Scientist: The target is a DUF86 domain-containing protein from unclassified Acidobacteriota, possibly just one domain of it. The site is a largely helical patch, and the binder is a 72-residue minibinder.

Target sequence: MTATGIKEKVVAQRIAWIEEMVRAVAGLPLDSLERFVADPRNVAAADSYVRRALEALLDLGRHILAKGFGRAVSEYREVARQLLAAGVLAEDDARVMGEMAGYRNRLVHFYDEVTPPELYRICTERVSDVTAIVNALRLWIQHHPERVDRSL

Starting binder: SAEDEEAERRFERLADEIMDREDPELIRVLKGIYRKNRDDPGAALAALASLMPLFREDPELFVEAARRYLAQ

Predicted complex (target, then binder):
């Protein structure tokens, strides 16, 4: 696979979507576990928002690898590892992104084993990690215009 | 316990390798292993870990071995 340049419009669209999902999580009643679980619609919404944010984050990472480095990566856990190897993410950020891939896998494939208290902790303790990774990717792209394709 | 929590984390790391394949059959047998050992994270880890070499060689070998394990 040959690198053809990271698509600026795709990056912006992915980031906007991730940020919209993060804001949607912040709009849920997260001030206590009791309030969160009192309405099952909160749990369902949180599951949807978090899952969508994580998939978009991982797809953004995949886009950077494919278009910026010519590296086709099909498995989500490999995305974070390859971003580290390519020098896009520092070691700590890559580790966190790998954990996000694990959360996505659990929400998609083990959804019947994810408890409302576990989902609540992700929403209150780990969503800021999503924002931090997005910011790291955004800054990296900003500092590497030679890898960006601004056409379209 | 701390030991149970560590076994759960190790199980999850191995399970992620399998889940990343997005294969319904692989995921079905993986869930079976988890459910068979729901109350014993150490046993769940031991079972999955013993089968992982087969998964890494050929996922169909893993499915066949997992099915035999689950039939017990």
């Amino acid at each position: 696979m040959t690198a053809t340049g990271i698509k600026e419009k795709v990056v912006a669209q992915r980031i906007a979507w991730i940020e919209e999902m993060v804001r949607a999580v912040a709009g849920l009643p997260l001030d206590s576990l009791e309030r969160f679980v009192a309405d099952p619609r909160n749990v369902a919404a949180a599951d949807s928002y978090v899952r969508r944010a994580l998939e978009a984050l991982l797809d953004l990472g995949r886009h950077i690898l494919a278009k910026g480095f010519g590296r086709a990566v099909s498995e989500y856990r490999e995305v974070a590892r390859q971003l580290l190897a390519a020098g896009v993410l520092a070691e700590d950020d890559a580790r966190v992104m790998g954990e996000m891939a694990g959360y996505r896998n659990r929400l998609v494939h083990f959804y019947d084993e994810v408890t409302p208290p576990e989902l609540y902790r992700i929403c209150t303790e780990r969503v800021s990690d999503v924002t931090a990774i997005v910011n790291a990717l955004r800054l990296w792209i900003q500092h590497h215009p030679e890898r960006v394709d601004r056409s379209l | 316990s701390a030991e149970d929590e560590e076994a759960e984390r190790r199980f999850e790391r191995l399970a992620d390798e399998i889940m990343d394949r997005e294969d319904p059959e692989l995921i079905r047998v993986l869930k079976g292993i988890y459910r068979k050992n729901r109350d014993d994270p150490g046993a769940a880890l031991a079972a999955l870990a013993s089968l992982m070499p087969l998964f890494r060689e050929d996922p169909e070998l893993f499915v066949e071995a997992a099915r035999r394990y689950l039939a017990q």

Which residues meet?

Colleague: The binder's first two helices and nearby loops face target E75, R77 and the stretch from G102 to E113. All structures and binding outcomes here are computed, not measured.

Scientist: Would E12Y, in the binder's first helix, be expected to raise or lower binding?

Colleague: Raise it, most likely. Glutamate forms a salt bridge with target R106, whereas tyrosine packs against both R106 and F110, and binder D16 gains a hydrogen bond to target N105. The broad ring probably offers more than the charge pair. This becomes the parent sequence.

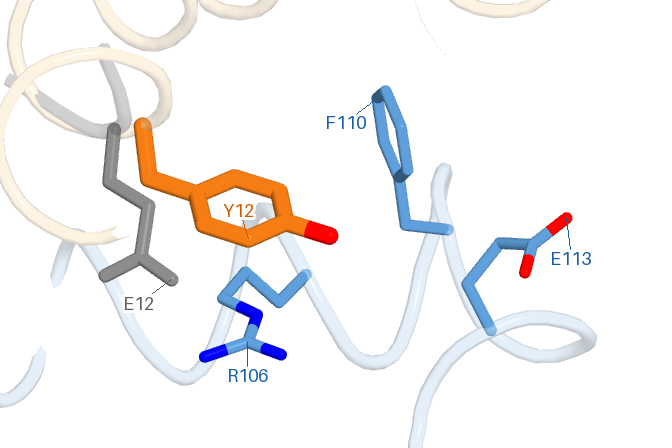
E12Y beside target R106, F110 and E113, with the old side chain gray, the new one orange and the target's residues blue. These views use one predicted model apiece and draw its polar contacts as dashes; the discussion ignores those that don't recur across predictions.

Scientist: Y12Q+E17Q, both in that helix: gain, loss or wash?

Colleague: A large predicted loss, with no reliable bound pose. Binder E17 only grazes target R77, so removing the ring from R106 and F110 is the likelier cause, though neither mutation appears alone.

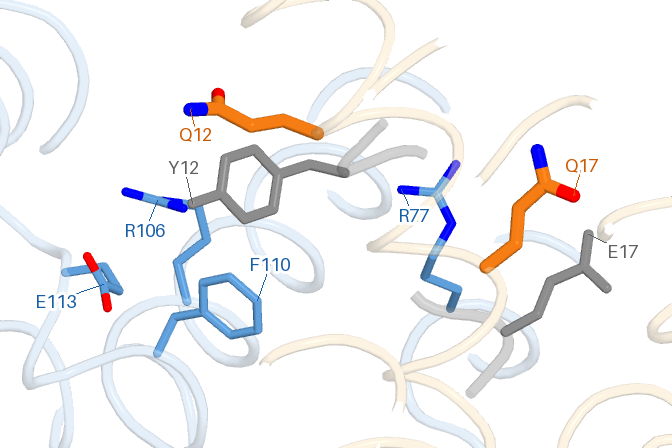
Y12Q+E17Q with target R77, R106, F110 and E113.

Scientist: Does E22T+R38H, in the binder's loops, bind better or worse than the parent sequence?

Colleague: Worse, by prediction, and its placement is uncertain. E22 pairs with target R104 and hydrogen-bonds to H109, while binder R38 pairs with target E113. Threonine and mostly neutral histidine could forfeit both salt bridges.

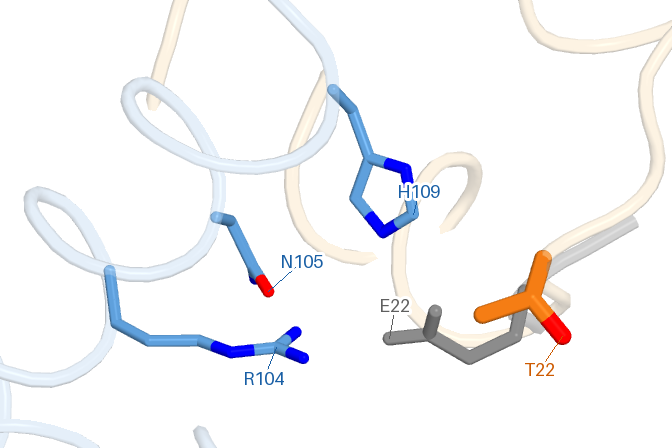
E22T near target R104, N105 and H109.

Scientist: Does D20Q, late in the first helix, make the association less stable?

Colleague: Yes, in the model. Glutamine still packs against target E75 and R77 and removes a like charge near E75, but loses the R77 salt bridge and N105 hydrogen bond. Binder E22 also loses its hydrogen bond to target H109, and binder R13 comes near target R77, another positive charge. Those costs seem to outweigh the relief.

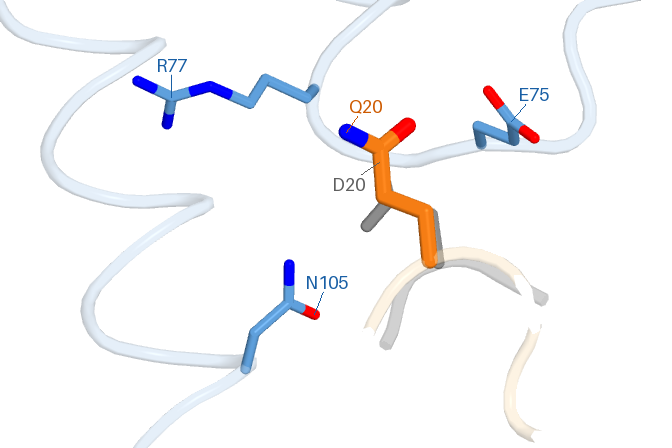
D20Q with target E75, R77 and N105.

Scientist: Would M19Q+L30F count as affinity-maturing?

Colleague: No, predicted affinity falls sharply, and no convincing complex emerges. M19, in the first helix, lies against target N105, H109 and F110; L30, in the second, also touches F110. Added polarity at 19 or bulk at 30 could spoil this hydrophobic contact.

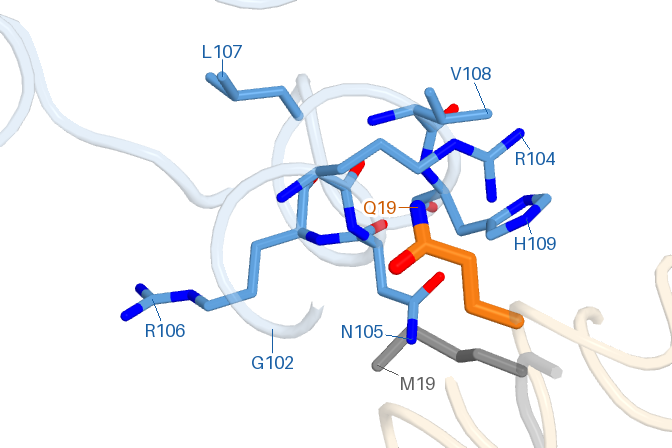
M19Q laid onto the parent sequence's pose, near target residues including N105, R106 and H109.

Scientist: Should E22Q raise or lower binding?

Colleague: Lower it, most likely. The salt bridge to target R104 and hydrogen bond to H109 give way to a faint touch on H109. Glutamine is about glutamate's size, which suggests that the charge matters.

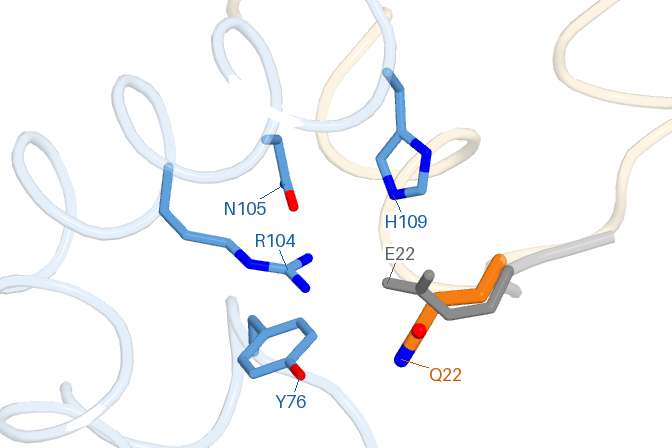
E22Q with target Y76, R104, N105 and H109.

Scientist: Is E17D+L30F a gain, loss or wash?

Colleague: A heavy computed loss, without a dependable pose. Binder E17 hardly reaches target R77, and both designs containing L30F fare badly. Phenylalanine may crowd target F110 where leucine fits, but no design isolates it.

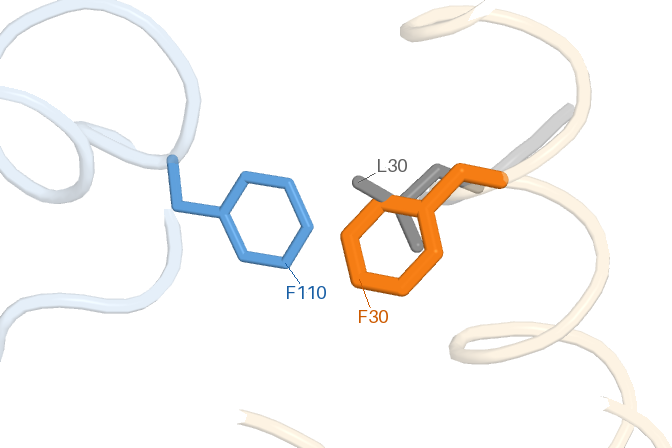
L30F beside target F110.

Scientist: Does M19Y leave binding better or worse?

Colleague: Much worse, the prediction says, with no trustworthy pose. Flexible methionine settles against target N105, H109 and F110, where a rigid ring may not fit. Alongside the glutamine design, this suggests a need for something both pliable and nonpolar.

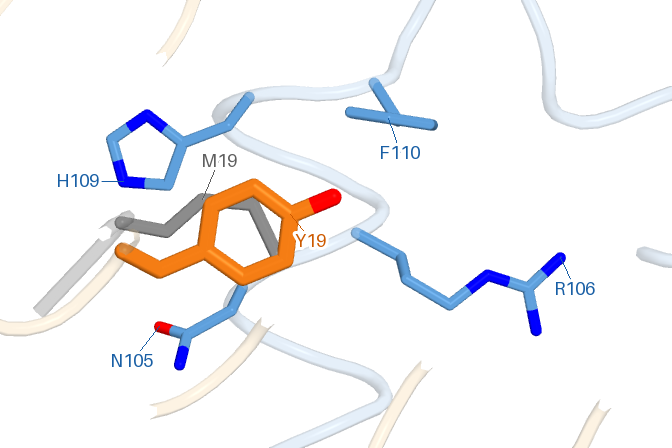
M19Y with target N105, R106, H109 and F110.

Scientist: Does D16N+K31R, one mutation in each of the first two helices, destabilize the complex?

Colleague: No, it is predicted to become more stable. N16 keeps the hydrogen bond to target N105 and adds packing on R77, while binder R21 gains a salt bridge to target E75. R31 preserves lysine's contacts with the target: a hydrogen bond to the H109 backbone, packing on F110 and a salt bridge to D112. The new contacts may explain the gain, but neither mutation can claim it alone. Both join the parent sequence.

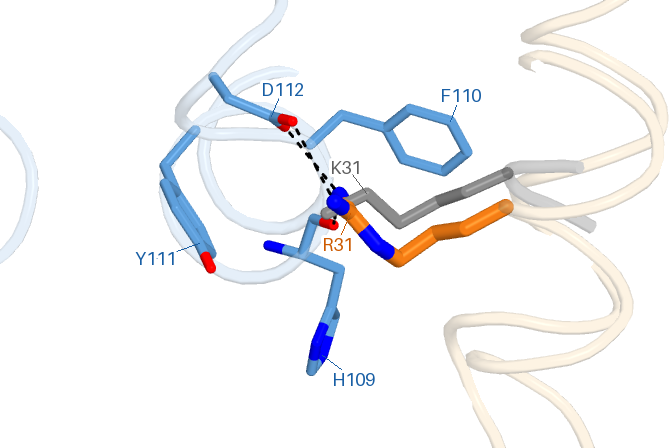
K31R with target H109, F110, Y111 and D112.

Scientist: Does R38K mature affinity?

Colleague: No, predicted affinity stays about flat. Either side chain pairs with target E113 from this loop, so a positive charge seems sufficient. The parent sequence keeps arginine.

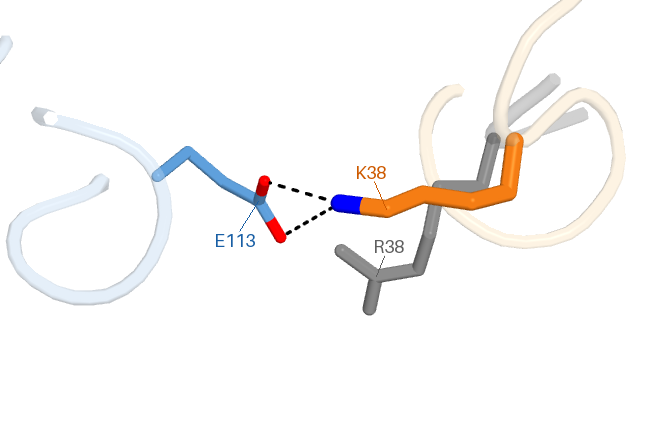
R38K beside target E113.

Scientist: Would D20E+L30M be expected to raise or lower binding?

Colleague: Lower it considerably. E20 keeps the hydrogen bond to target N105 and reaches the backbones of Y76 and R77, but loses the R77 salt bridge. Binder N16 leaves R77, and binder R21 leaves target E75. M30 still touches target F110. As with glutamine, extra length at 20 may upset the polar network, though L30M could contribute.

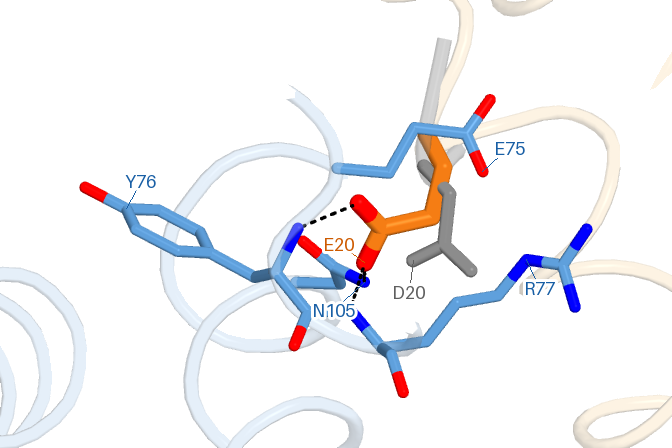
D20E with target E75, Y76, R77 and N105.

Scientist: And Y12M+Y34F: gain, loss or wash?

Colleague: A large predicted loss, which the contacts don't explain. M12 still packs on target R106 and F110, and F34, in the second helix, on F110 and E113, as the tyrosines do. The ring at 12 or either hydroxyl might matter.

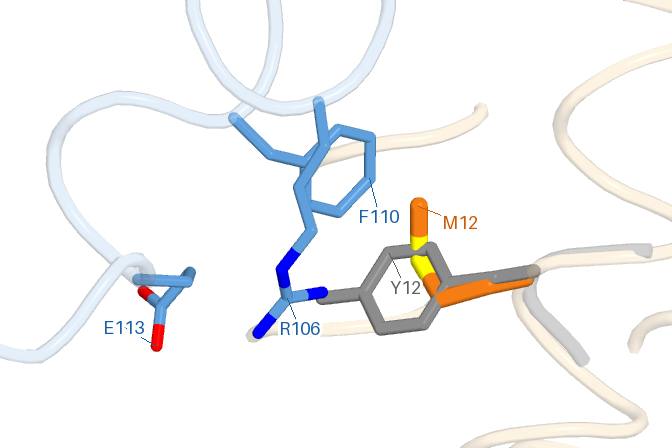
Y12M with target R106, F110 and E113.

Scientist: Is binding better or worse with R35K+L45Y?

Colleague: Better, as modelled. In the parent sequence, R35 on the second helix pairs only with target D112; lysine bridges both D112 and E113, which plausibly suits this acidic patch. Position 45, in the third helix, has no lasting target contact either way, though an indirect effect is possible. Both are carried forward.

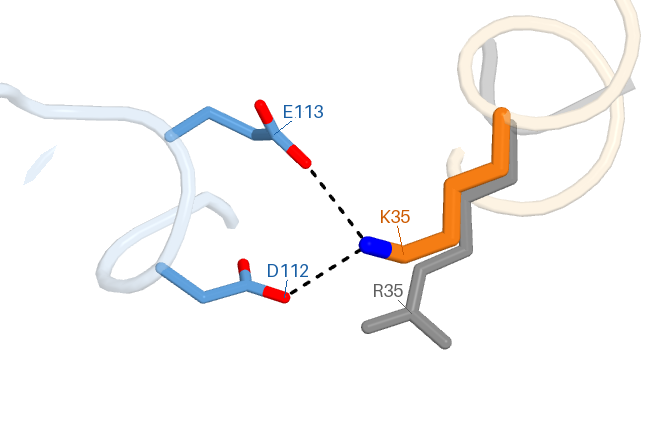
R35K with target D112 and E113.

Scientist: Does R68A, in the fourth helix, make the association less stable?

Colleague: No, computed stability is about the same. Neither side chain steadily contacts the target, although binder E22 adds packing on target H109. The parent sequence stays as it is.

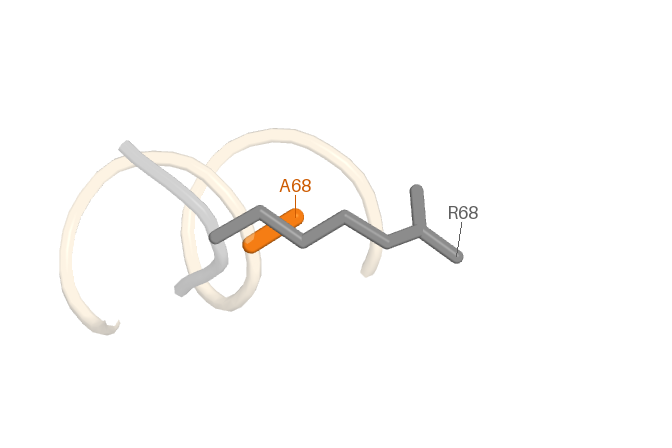
R68A, with no target residue close enough to draw.

Scientist: Would R13E+E57Q+E64R+R68A be affinity-maturing?

Colleague: Yes, predicted affinity improves. These positions, in the first, third and fourth helices, make no steady target contact before or after. Binder E22 gains packing on target H109, but it also does with R68A alone, so the contacts leave the improvement unexplained. Surface charge or helix stability might contribute. All four enter the parent sequence.

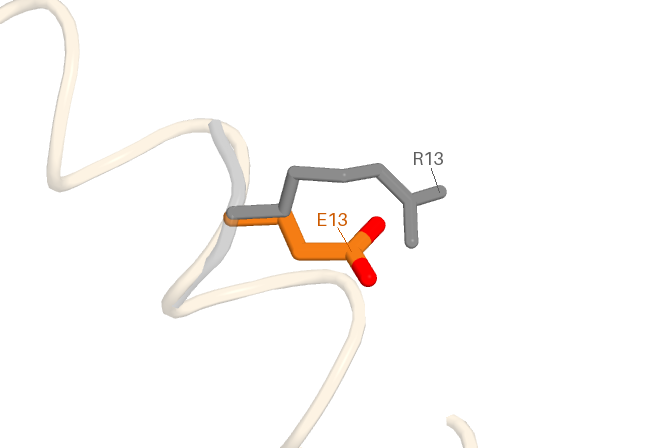
R13E, with no target residue near enough to show.

Scientist: Should N16R+E22K raise or lower binding?

Colleague: Lower it steeply, by prediction, leaving no credible pose. Binder N16 contacts target R77 and N105, and binder E22 holds target R104 and H109. Both mutations put positive charge near target arginines, so repulsion is plausible, on top of losing the acid at 22.

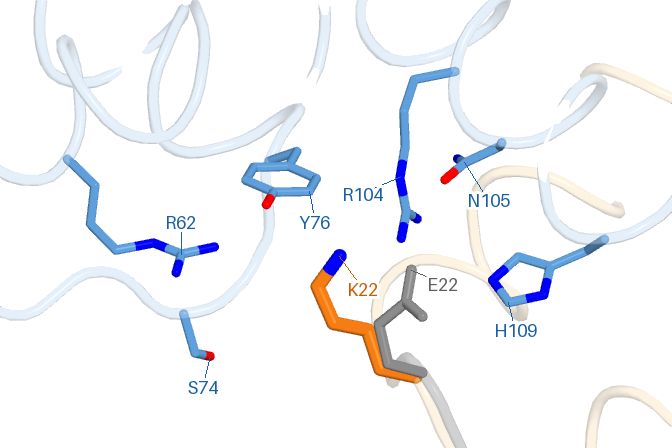
E22K laid onto the parent sequence's pose, near target residues including Y76, R104, N105 and H109.

Scientist: Which design is best overall?

Colleague: The one carrying E12Y+R13E+D16N+K31R+R35K+L45Y+E57Q+E64R+R68A. It is predicted to bind far better than the start, with a confidently modelled interface in which binder Y12 also hydrogen-bonds to target R106.

Final binder: SAEDEEAERRFYELANEIMDREDPELIRVLRGIYKKNRDDPGAAYAALASLMPLFRQDPELFVRAARAYLAQ

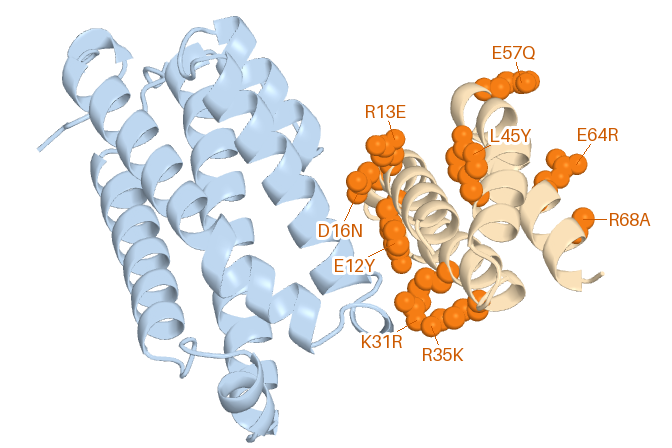
The whole final complex, with the target pale blue, the binder pale orange and side chains that differ from the start as orange spheres.

Scientist: So what does this target want from a binder?

Colleague: The predictions favor close packing around target H109 and F110, from binder Y12, flexible M19, I27, L30 and Y34, flanked by matched charges. On one side, binder D20 and E22 supply acids for target R77 and R104, binder R21 meets target E75, and neutral N16 bonds to target N105. On the other, positive side chains at binder 31, 35 and 38 meet target D112 and E113, with arginine or lysine serving at 38.

They disfavor tyrosine at 19, neutralizing 22 and swapping D20 for glutamine. On evidence from paired mutations only, also avoid replacing Y12 or L30, glutamine at 19, glutamate at 20, and positive charge at 16 or 22.